# Substitutions in a nanobody designed against tetrahydropyridine dicarboxylate N-acetyltransferase

The target is 2,3,4,5-tetrahydropyridine-2,6-dicarboxylate N-acetyltransferase from Cytophagales, possibly a single domain of it.

Target sequence: MYIYGASGHGRVIIDLIESFEKIHGIFDDNPEKQEILGYPVLGAIPNHFIFKSSLFIAIGDNATRRRIALDLEDRVRFANIIHDSAIFSKRAYLGSGCVVMEGAIVKVNSTLGDQVIVNTGASIDHDCNIGDYVHIAPQATLCGGINVGEGSLIGANAIILPGVQIGKWCTVGAGSIVHQDIPDGHKWIGNKVMPQPVPMVVGK

Starting nanobody (VHH), numbered sequentially along the chain: QVQLVESGGGLVQAEGSLRLSCLVSGDISNVQRMGWYRQAPGKQREFVARIWANGFIDYADSVRGRFTISKDNSKKTLYLQMGSLQPEDTAVYYCRLQSYDTYWGQGTQVTVSS

Computed backbone of the complex, before any changes:
Amino acid sequence: MYIYGASGHGRVIIDLIESFEKIHGIFDDNPEKQEILGYPVLGAIPNHFIFKSSLFIAIGDNATRRRIALDLEDRVRFANIIHDSAIFSKRAYLGSGCVVMEGAIVKVNSTLGDQVIVNTGASIDHDCNIGDYVHIAPQATLCGGINVGEGSLIGANAIILPGVQIGKWCTVGAGSIVHQDIPDGHKWIGNKVMPQPVPMVVGK
Amino acid sequence: QVQLVESGGGLVQAEGSLRLSCLVSGDISNVQRMGWYRQAPGKQREFVARIWANGFIDYADSVRGRFTISKDNSKKTLYLQMGSLQPEDTAVYYCRLQSYDTYWGQGTQVTVSS
């Protein structure tokens, strides 16, 4: 497996997989990054680099992860990572490039798109549909029948009540209890729903 | 192995409609999702519409309300009904099937004249 990203999320991914996956190389565009957890950082991916194995994009920022995925999707197969301590239903579905962290739970008939992060201890109950490039932060709880649009961030320890529809490029603040729908490009802070900037490059 | 063959492309005037078909051959028992993508000259290939194994459907914002994805499992065929076509919808349209592996068709040209 190759890894793109040598920052905080990169450390988490290396630590998650190194005991059962061979790490063939770690890339990062920042030339100041030389080493991560004892592994050399190889710099940026060369334009004609031939991947011998799958790639995992270890970038926490949803818009940045999307940009990199779109640049590389015709050159490499994106790996999925499901930790052994996670519970992923045999009747759930996922795309490519996803990670399901320690203690995370994905229940029956739920779908994960591409490049989804289901972070440590997060739970996604039955019949949820999670869009591409979504991040479900640690200990977030999605009840049944929830939709989350592309690029949205569900903050740590947030609770999303049954049947709630969350649009694209939304942010749910950490520790929030969400009991109503959130339109595209909005954030839930405290008990308020407010517009937020949507990345223009991503929206095209 | 799985093979995808698109058809139904062509030249159409603005505000016109087309129906694309994608015939699937081979084993589809493990299909996670099927969809349509498009690539205009000099642009990156972009998502258009997708249907998941559980029946969930999503669309790109640029086509929502104008395009409809559907499938016929008995005919192993994926459809894209395109309405209210605009010159900016001009592209090569690709069918995609995702299982354990990803499969692409060869594409069908759609040209919308003003």
């Amino acid at each position: 497996m190759y890894i793109y990203g040598a920052s905080g999320h990169g450390r988490v991914i290396i630590d998650l997989i190194e005991s059962f996956e061979k790490i063939h190389g770690i890339f990062d565009d920042n030339p100041e990054k030389q080493e991560i957890l004892g592994y050399p950082v190889l710099g940026a991916i060369p334009n004609h680099f031939i991947f011998k194995s799958s790639l995992f994009i270890a970038i926490g920022d949803n818009a940045t992860r999307r940009r990199i995925a779109l640049d590389l999707e015709d050159r490499v197969r994106f790996a999925n990572i499901i930790h052994d301590s996670a519970i992923f239903s045999k009747r759930a579905y996922l795309g490519s490039g996803c990670v399901v962290m320690e203690g995370a739970i994905v229940k029956v008939n739920s779908t994960l798109g591409d490049q989804v992060i289901v972070n440590t201890g997060a739970s996604i109950d039955h019949d949820c549909n999670i869009g591409d490039y979504v991040h479900i932060a640690p200990q977030a709880t999605l009840c049944g029948g929830i939709n989350v649009g592309e690029g949205s961030l569900i903050g740590a320890n947030a609770i999303i009540l049954p049947g709630v529809q969350i649009g694209k490029w939304c942010t749910v603040g950490a520790g929030s209890i969400v009991h109503q729908d959130i339109p595209d490009g909005h954030k839930w802070i405290g008990n308020k729903v407010m517009p937020q900037p949507v990345p223009m490059v991503v929206g095209k | 192995q799985v093979q995808l063959v698109e058809s139904g492309g062509g030249l159409v005037q603005a505000e016109g409609s087309l129906r694309l078909s994608c015939l699937v051959s081979g084993d589809i028992s493990n299909v996670q999702r099927m969809g349509w993508y498009r690539q205009a000259p000099g642009k990156q290939r972009e998502f258009v519409a997708r249907i998941w194994a559980n029946g969930f459907i999503d669309y790109a914002d640029s086509v929502r309300g104008r395009f409809t994805i559907s499938k016929d499992n008995s005919k192993k065929t994926l459809y894209l009904q395109m309405g209210s076509l605009q010159p900016e919808d001009t592209a090569v349209y690709y069918c995609r099937l995702q299982s354990y592996d990803t499969y692409w068709g060869q594409g069908t040209q759609v040209t919308v004249s003003s």

All structures and binding outcomes described here are computed predictions, not measurements.

## Variant 1: W52→Q, F56→G and R96→F

The predicted effect of W52→Q, F56→G and R96→F on binding is strongly negative, and the starting design remains the baseline. In that design, W52 in CDR2 lies against target T111, L112 and G113, and nearby F56 rests on target N129 and N147. R96 in CDR3 only grazes target D114.

The variant has no reliable pose. Aromatic rings cover broad areas of a surface, which glutamine does less well and glycine cannot do at all. Losing both rings is a plausible cause, although the substitutions cannot be judged separately.

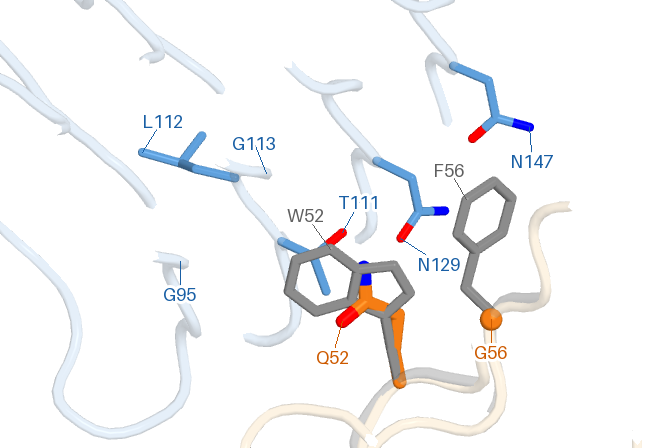
W52→Q and F56→G are overlaid on the baseline pose near target T111, L112, G113, N129 and N147, with old side chains gray, new ones orange and target residues blue. Here and below, any dashes link polar atoms that lie close in one sampled model; only those that persist from model to model count as bonds in the text.

## Variant 2: Q32→F, D58→E and Y59→E

Together, Q32→F, D58→E and Y59→E render the modelled binder stickier toward the target, and this variant becomes the baseline. Q32 in CDR1 leans on target Y93, whereas F32 spreads across target L94, G95, T111 and G113. In CDR2, position 58 has no lasting contact with either side chain, and E59 gives up the tyrosine's faint touch on target K168.

Elsewhere, binder Y100 settles against target R77. Binder R50 loses its salt bridge to target D132, but binder D61 also escapes the like charge of target D184. Any of these shifts could contribute, so the new ring cannot simply be given the credit.

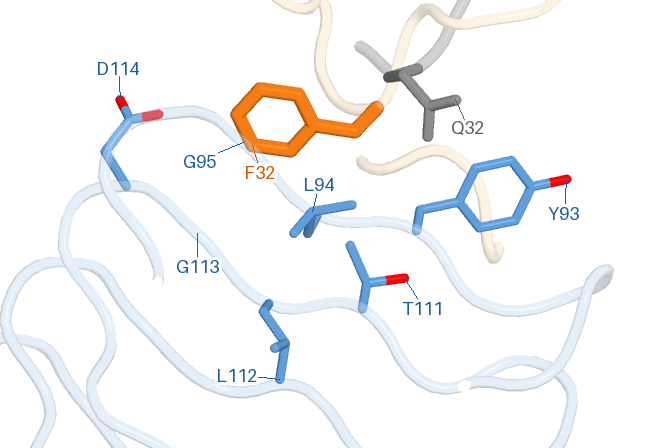
Q32→F is shown among target Y93, L94, G95, T111 and G113.

## Variant 3: N54→S

There is reason to expect that N54→S makes binding much weaker, so N54 is kept. This CDR2 asparagine sits against target N109 and hydrogen bonds to its backbone and to target T111. With serine, no dependable pose emerges. Serine is polar too, but it is shorter and lacks the amide that can donate and accept hydrogen bonds through separate atoms. The site probably needs that reach and geometry.

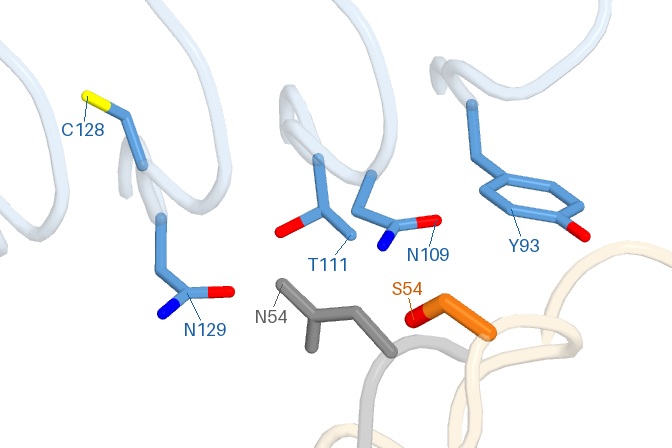
N54→S is shown near target Y93, N109, T111 and N129.

## Variant 4: F56→W

The computed effect of F56→W on binding is roughly neutral, and the baseline keeps F56. Tryptophan rests on target N129 and N147, just as phenylalanine does. Either ring can offer a flat face to these amide side chains, and the larger one finds no new partner.

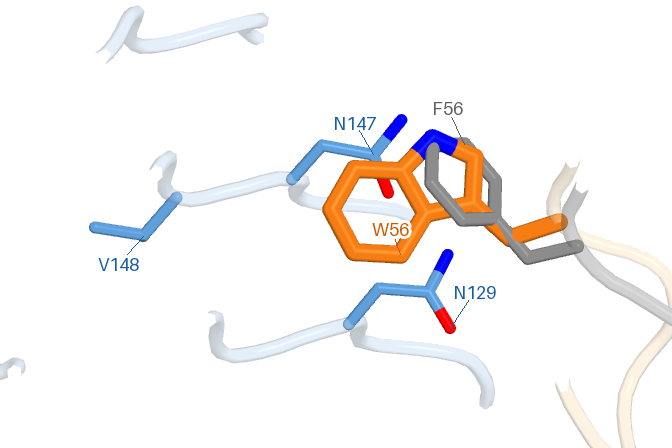
F56→W is shown beside target N129 and N147.

## Variant 5: F32→D, R50→V and R96→H

Combining F32→D, R50→V and R96→H leaves the binder much less sticky in the prediction, with no credible pose, and the baseline stands. F32 normally covers target L94, G95, T111 and G113, so aspartate puts a charge on an uncharged patch close to acidic target D114.

The arginines do little directly in the baseline: R50 in CDR2 just brushes target D132, and R96 has no persistent partner. Even so, all three substitutions make the binder more negative, which may suit this acidic part of the target poorly.

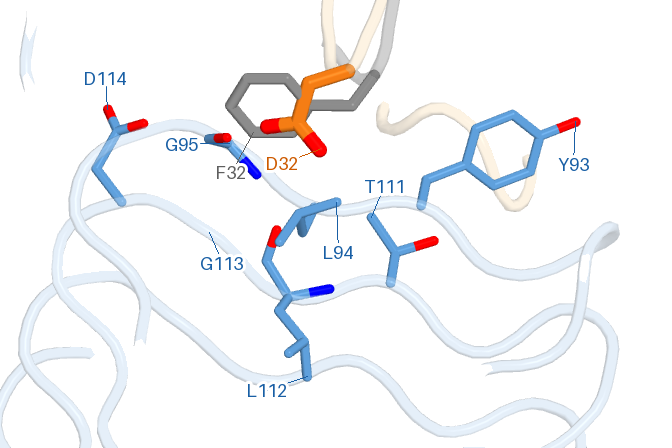
F32→D is overlaid on the baseline pose near target L94, G95, T111, G113 and D114.

## Variant 6: F32→T, A53→W and Y100→D

With F32→T, A53→W and Y100→D, binding is expected to be far weaker, and none is retained. Threonine offers less surface than F32 to the patch around target L94. A53 in CDR2 already touches target Y93, so tryptophan may be too bulky there. Y100 in CDR3 lies on target R77 and F78, and aspartate would sacrifice that packing even if it attracted the arginine. No trustworthy pose is available to separate these explanations.

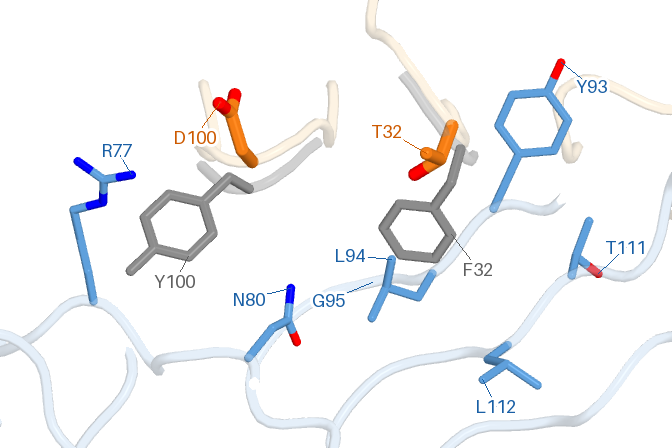
F32→T and Y100→D are shown with target R77, Y93, L94, G95 and T111.

## Variant 7: F32→L, F56→D and D101→E

The modelled effect of F32→L, F56→D and D101→E is sharply negative, leaving the pose uncertain and the baseline unchanged. Two of the substitutions are conservative. Leucine keeps position 32 hydrophobic, and glutamate keeps the charge with which D101 in CDR3 forms a salt bridge to target R77. The most drastic is F56→D, which replaces the ring on target N129 and N147 with a small acid. It is the natural suspect, though it is not tested alone.

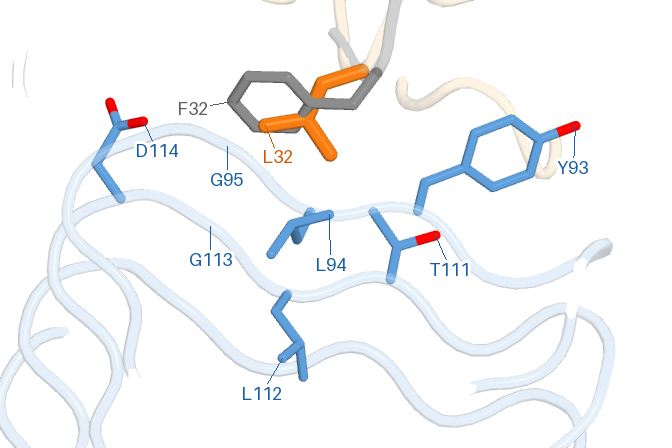
F32→L is overlaid on the baseline pose near target L94, G95, T111 and G113.

## Variant 8: W52→G, F56→A and D101→W

W52→G, F56→A and D101→W make the binder far less sticky by prediction, so the baseline again stands. Glycine and alanine cannot fill the space where W52 meets target T111, G113 and N129 and F56 meets target N129 and N147. Tryptophan at 101 cannot form the salt bridge to target R77. The lack of a convincing pose probably reflects some combination of these losses.

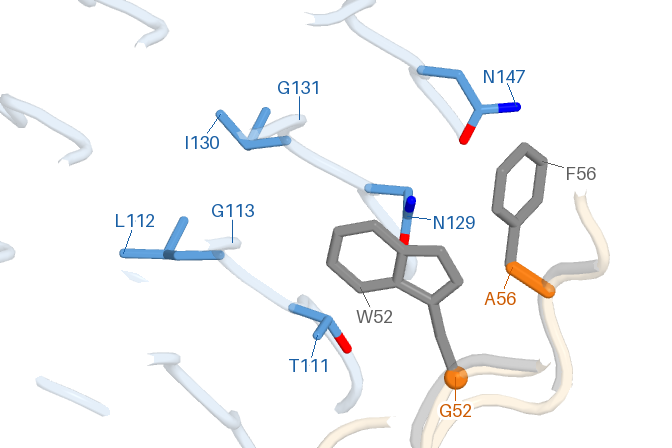
W52→G and F56→A are overlaid on the baseline pose near target T111, G113, N129 and N147.

## Variant 9: W52→F

There is reason to expect that W52→F makes binding neither stronger nor weaker, and W52 stays. The smaller ring keeps target T111 but no longer reaches target G113 or N129, and binder F32 also loses touch with target T111. Meanwhile, binder R50 regains its salt bridge to target D132, and binder N54 nestles against target Y93 and T111. These gains may offset the losses, suggesting that a smaller aromatic ring is enough here.

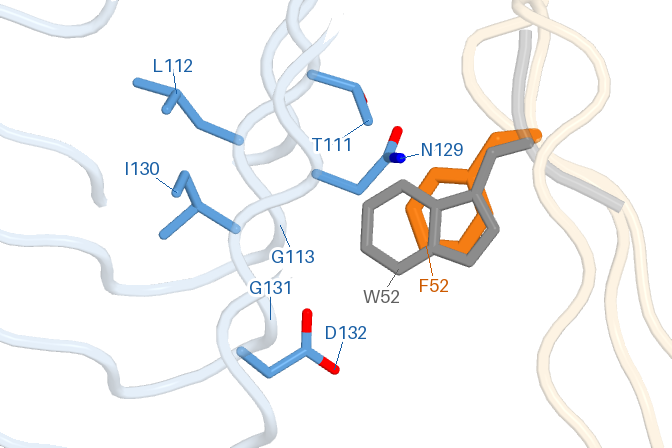
W52→F is shown near target T111, G113, N129 and D132.

## Variant 10: F32→Q, E58→D and Y100→G

The predicted effect of F32→Q, E58→D and Y100→G is negative, and the set is not adopted. Q32 trades the ring's packing for a hydrogen bond to the backbone of target L94, while position 58 remains without a steady partner. G100 only skims target R77, where tyrosine lies against both R77 and F78.

The pose shifts, restoring the salt bridge from binder R50 to target D132. It also brings like charges together: binder D61 approaches target D184, and binder R64 approaches target K168. Both this repulsion and the lost tyrosine could be costly.

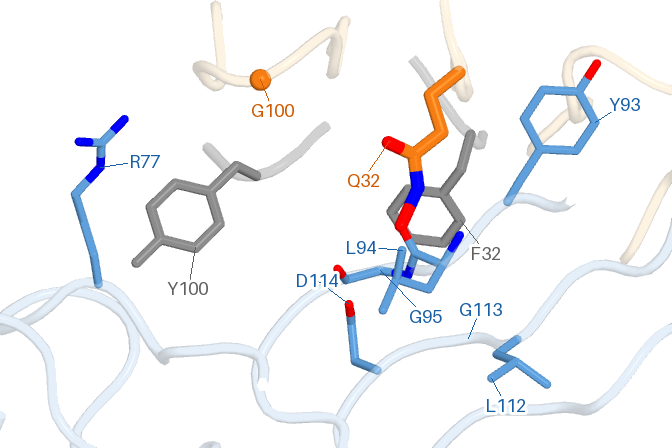
F32→Q and Y100→G are shown with target R77, Y93, L94 and G95.

## Variant 11: F56→E

On its own, F56→E renders the modelled binder much less sticky, and F56 is retained. Replacing the ring on target N129 and N147 with a flexible acid leaves no reliable pose. Since tryptophan is tolerated, the site appears to favor a broad, uncharged face. Changes at 56 may therefore account for much of the damage in variants 1, 7 and 8.

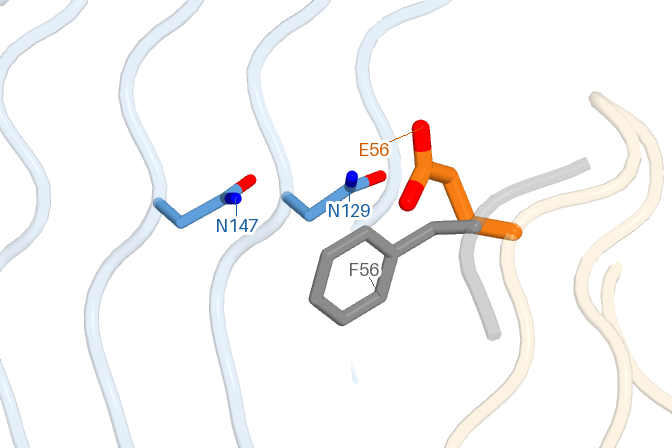
F56→E is shown beside target N129 and N147.

## Variant 12: F32→Q

There is reason to expect that F32→Q alone makes binding stronger, and this variant becomes the baseline. Glutamine gives up the ring's packing on target L94, G95, T111 and G113 and hydrogen bonds to the backbone of target L94. As the pose shifts, binder W52 gains target Y93 and L94, and binder R50 pairs with target D132, although binder F56 loses target N147. Removing the ring may give W52 room to reach this loop.

The reversal also clarifies earlier results. The design now differs from the start only by E58 and E59, so the gain in variant 2 probably comes from that pair, although their direct contacts do not explain it. Likewise, the loss in variant 10 points to its changes at 58 or 100.

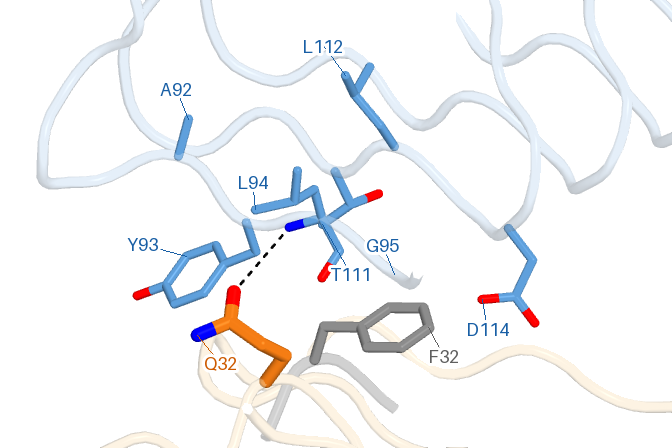
F32→Q is shown near target Y93, L94, G95 and T111.

## Variant 13: R33→S

The computed effect of R33→S on binding is positive, and S33 joins the baseline. R33 in CDR1 forms salt bridges with target D114 and D132, whereas serine makes no sustained contact. The hydrogen bond from binder Q98 to target D114 also disappears.

However, the pose shifts again. Binder framework residue Q44 now lies against L70 and hydrogen bonds to D71, both in a target helix, and binder R96 hydrogen bonds to target S96. One reading is that the long arginine holds the nanobody in an orientation that prevents these contacts. A salt bridge can look favorable locally and still limit the overall fit.

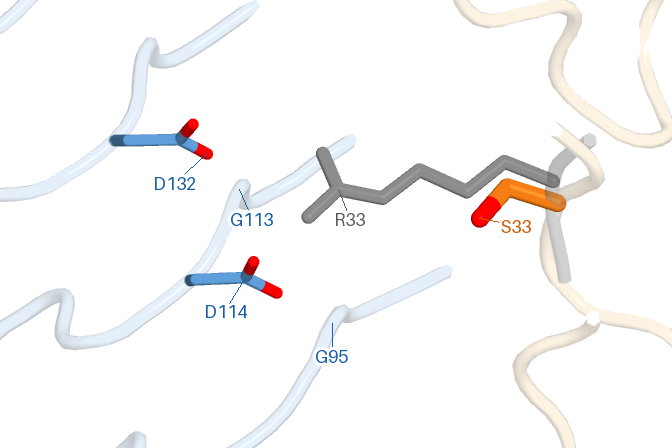
R33→S is shown near target G95, G113, D114 and D132.

## Variant 14: A53→G, E58→D and S99→T

A53→G, E58→D and S99→T together render the binder stickier in the model, and all three enter the baseline. G53 retains only a trace of alanine's contact with target Y93. D58 loses glutamate's slight touch on target G131, and position 99 in CDR3 has no stable contact as serine or threonine.

These contacts do not explain the gain. Glycine might let CDR2 settle more comfortably, but no substitution is isolated. The tolerance of D58 here does make Y100→G the likelier liability in variant 10.

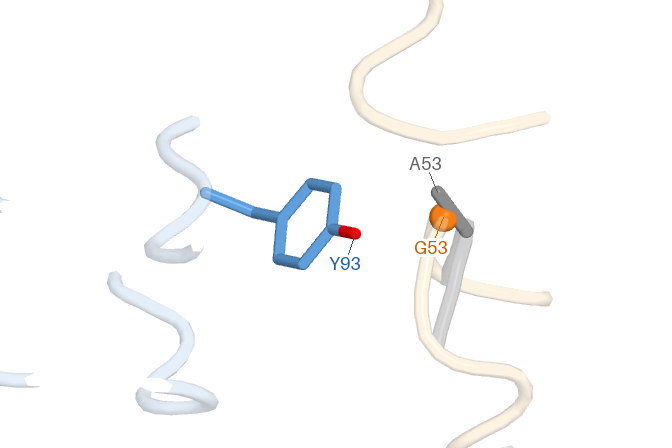
A53→G is shown beside target Y93.

## Variant 15: Q32→I, W52→Q and F56→Q

Q32→I, W52→Q and F56→Q are expected to weaken binding greatly, and the baseline is kept. Q32 touches target Y93 and hydrogen bonds to the backbone of target L94, a bond that an isoleucine side chain cannot make. W52 by now spans target Y93, L94, T111, L112 and G113, while F56 rests on target N129. No dependable pose remains, consistent with every other variant that removes both rings.

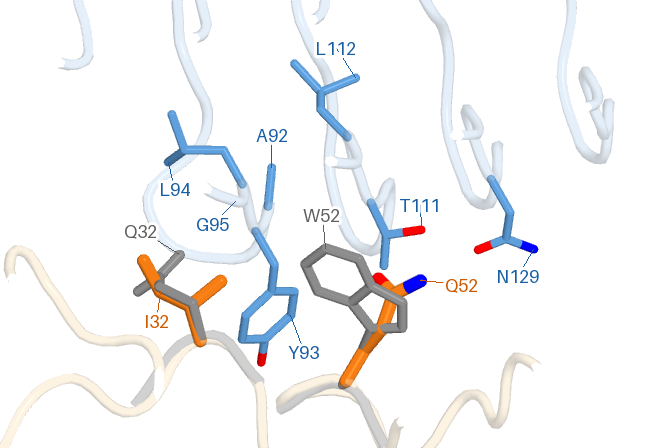
W52→Q and Q32→I are overlaid on the baseline pose near target Y93, L94, T111 and L112.

## The resulting design

Variant 14 is the best overall, with a confidently modelled interface and much stronger predicted binding than the start. Its net substitutions are R33→S, A53→G, Y59→E and S99→T, since positions 32 and 58 return to their original residues.

Final sequence: QVQLVESGGGLVQAEGSLRLSCLVSGDISNVQSMGWYRQAPGKQREFVARIWGNGFIDEADSVRGRFTISKDNSKKTLYLQMGSLQPEDTAVYYCRLQTYDTYWGQGTQVTVSS

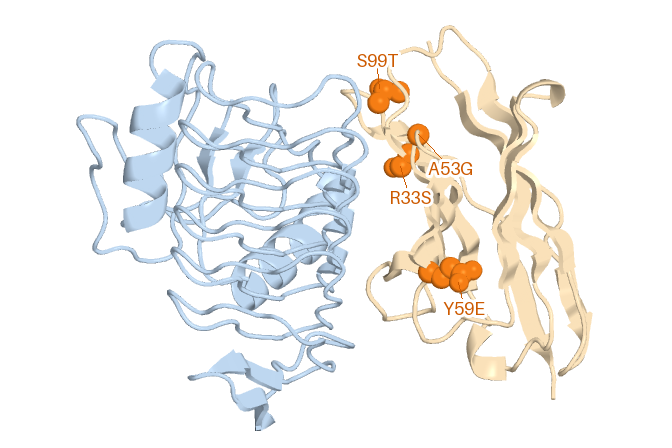
The final complex is shown with the target pale blue, the binder pale orange and the side chains that differ from the start as orange spheres.

## What this target wants from a binder

The predictions favor an interface centered on CDR2, with an aromatic residue at binder position 52 covering target Y93, L94 and T111 to G113, and another at 56 against target N129. Tryptophan and phenylalanine perform similarly when exchanged at either position. Between them, binder position 54 favors asparagine, which hydrogen bonds to target N109. At binder position 32, glutamine bonding to the backbone of target L94 is preferred to phenylalanine, and at 33 serine is preferred to arginine.

Complementary charges surround this center. Binder R45, R50 and R96 pair with target D74, D132 and D114, respectively, and binder D101 pairs with target R77. Binder D61 pairs with target K168, although it remains near the like charge of target D184. Binder Q44 extends the interface to the helix at target L70 and D71, and binder Q98 rests on target G95. None of these peripheral contacts is tested alone.

The predictions argue most clearly against serine at binder position 54, glutamate at 56 and removing both CDR2 rings. More tentatively, they favor keeping Y100 and a small residue at 53. They also caution against preserving every salt bridge, since giving up those of R33 accompanies a better modelled fit.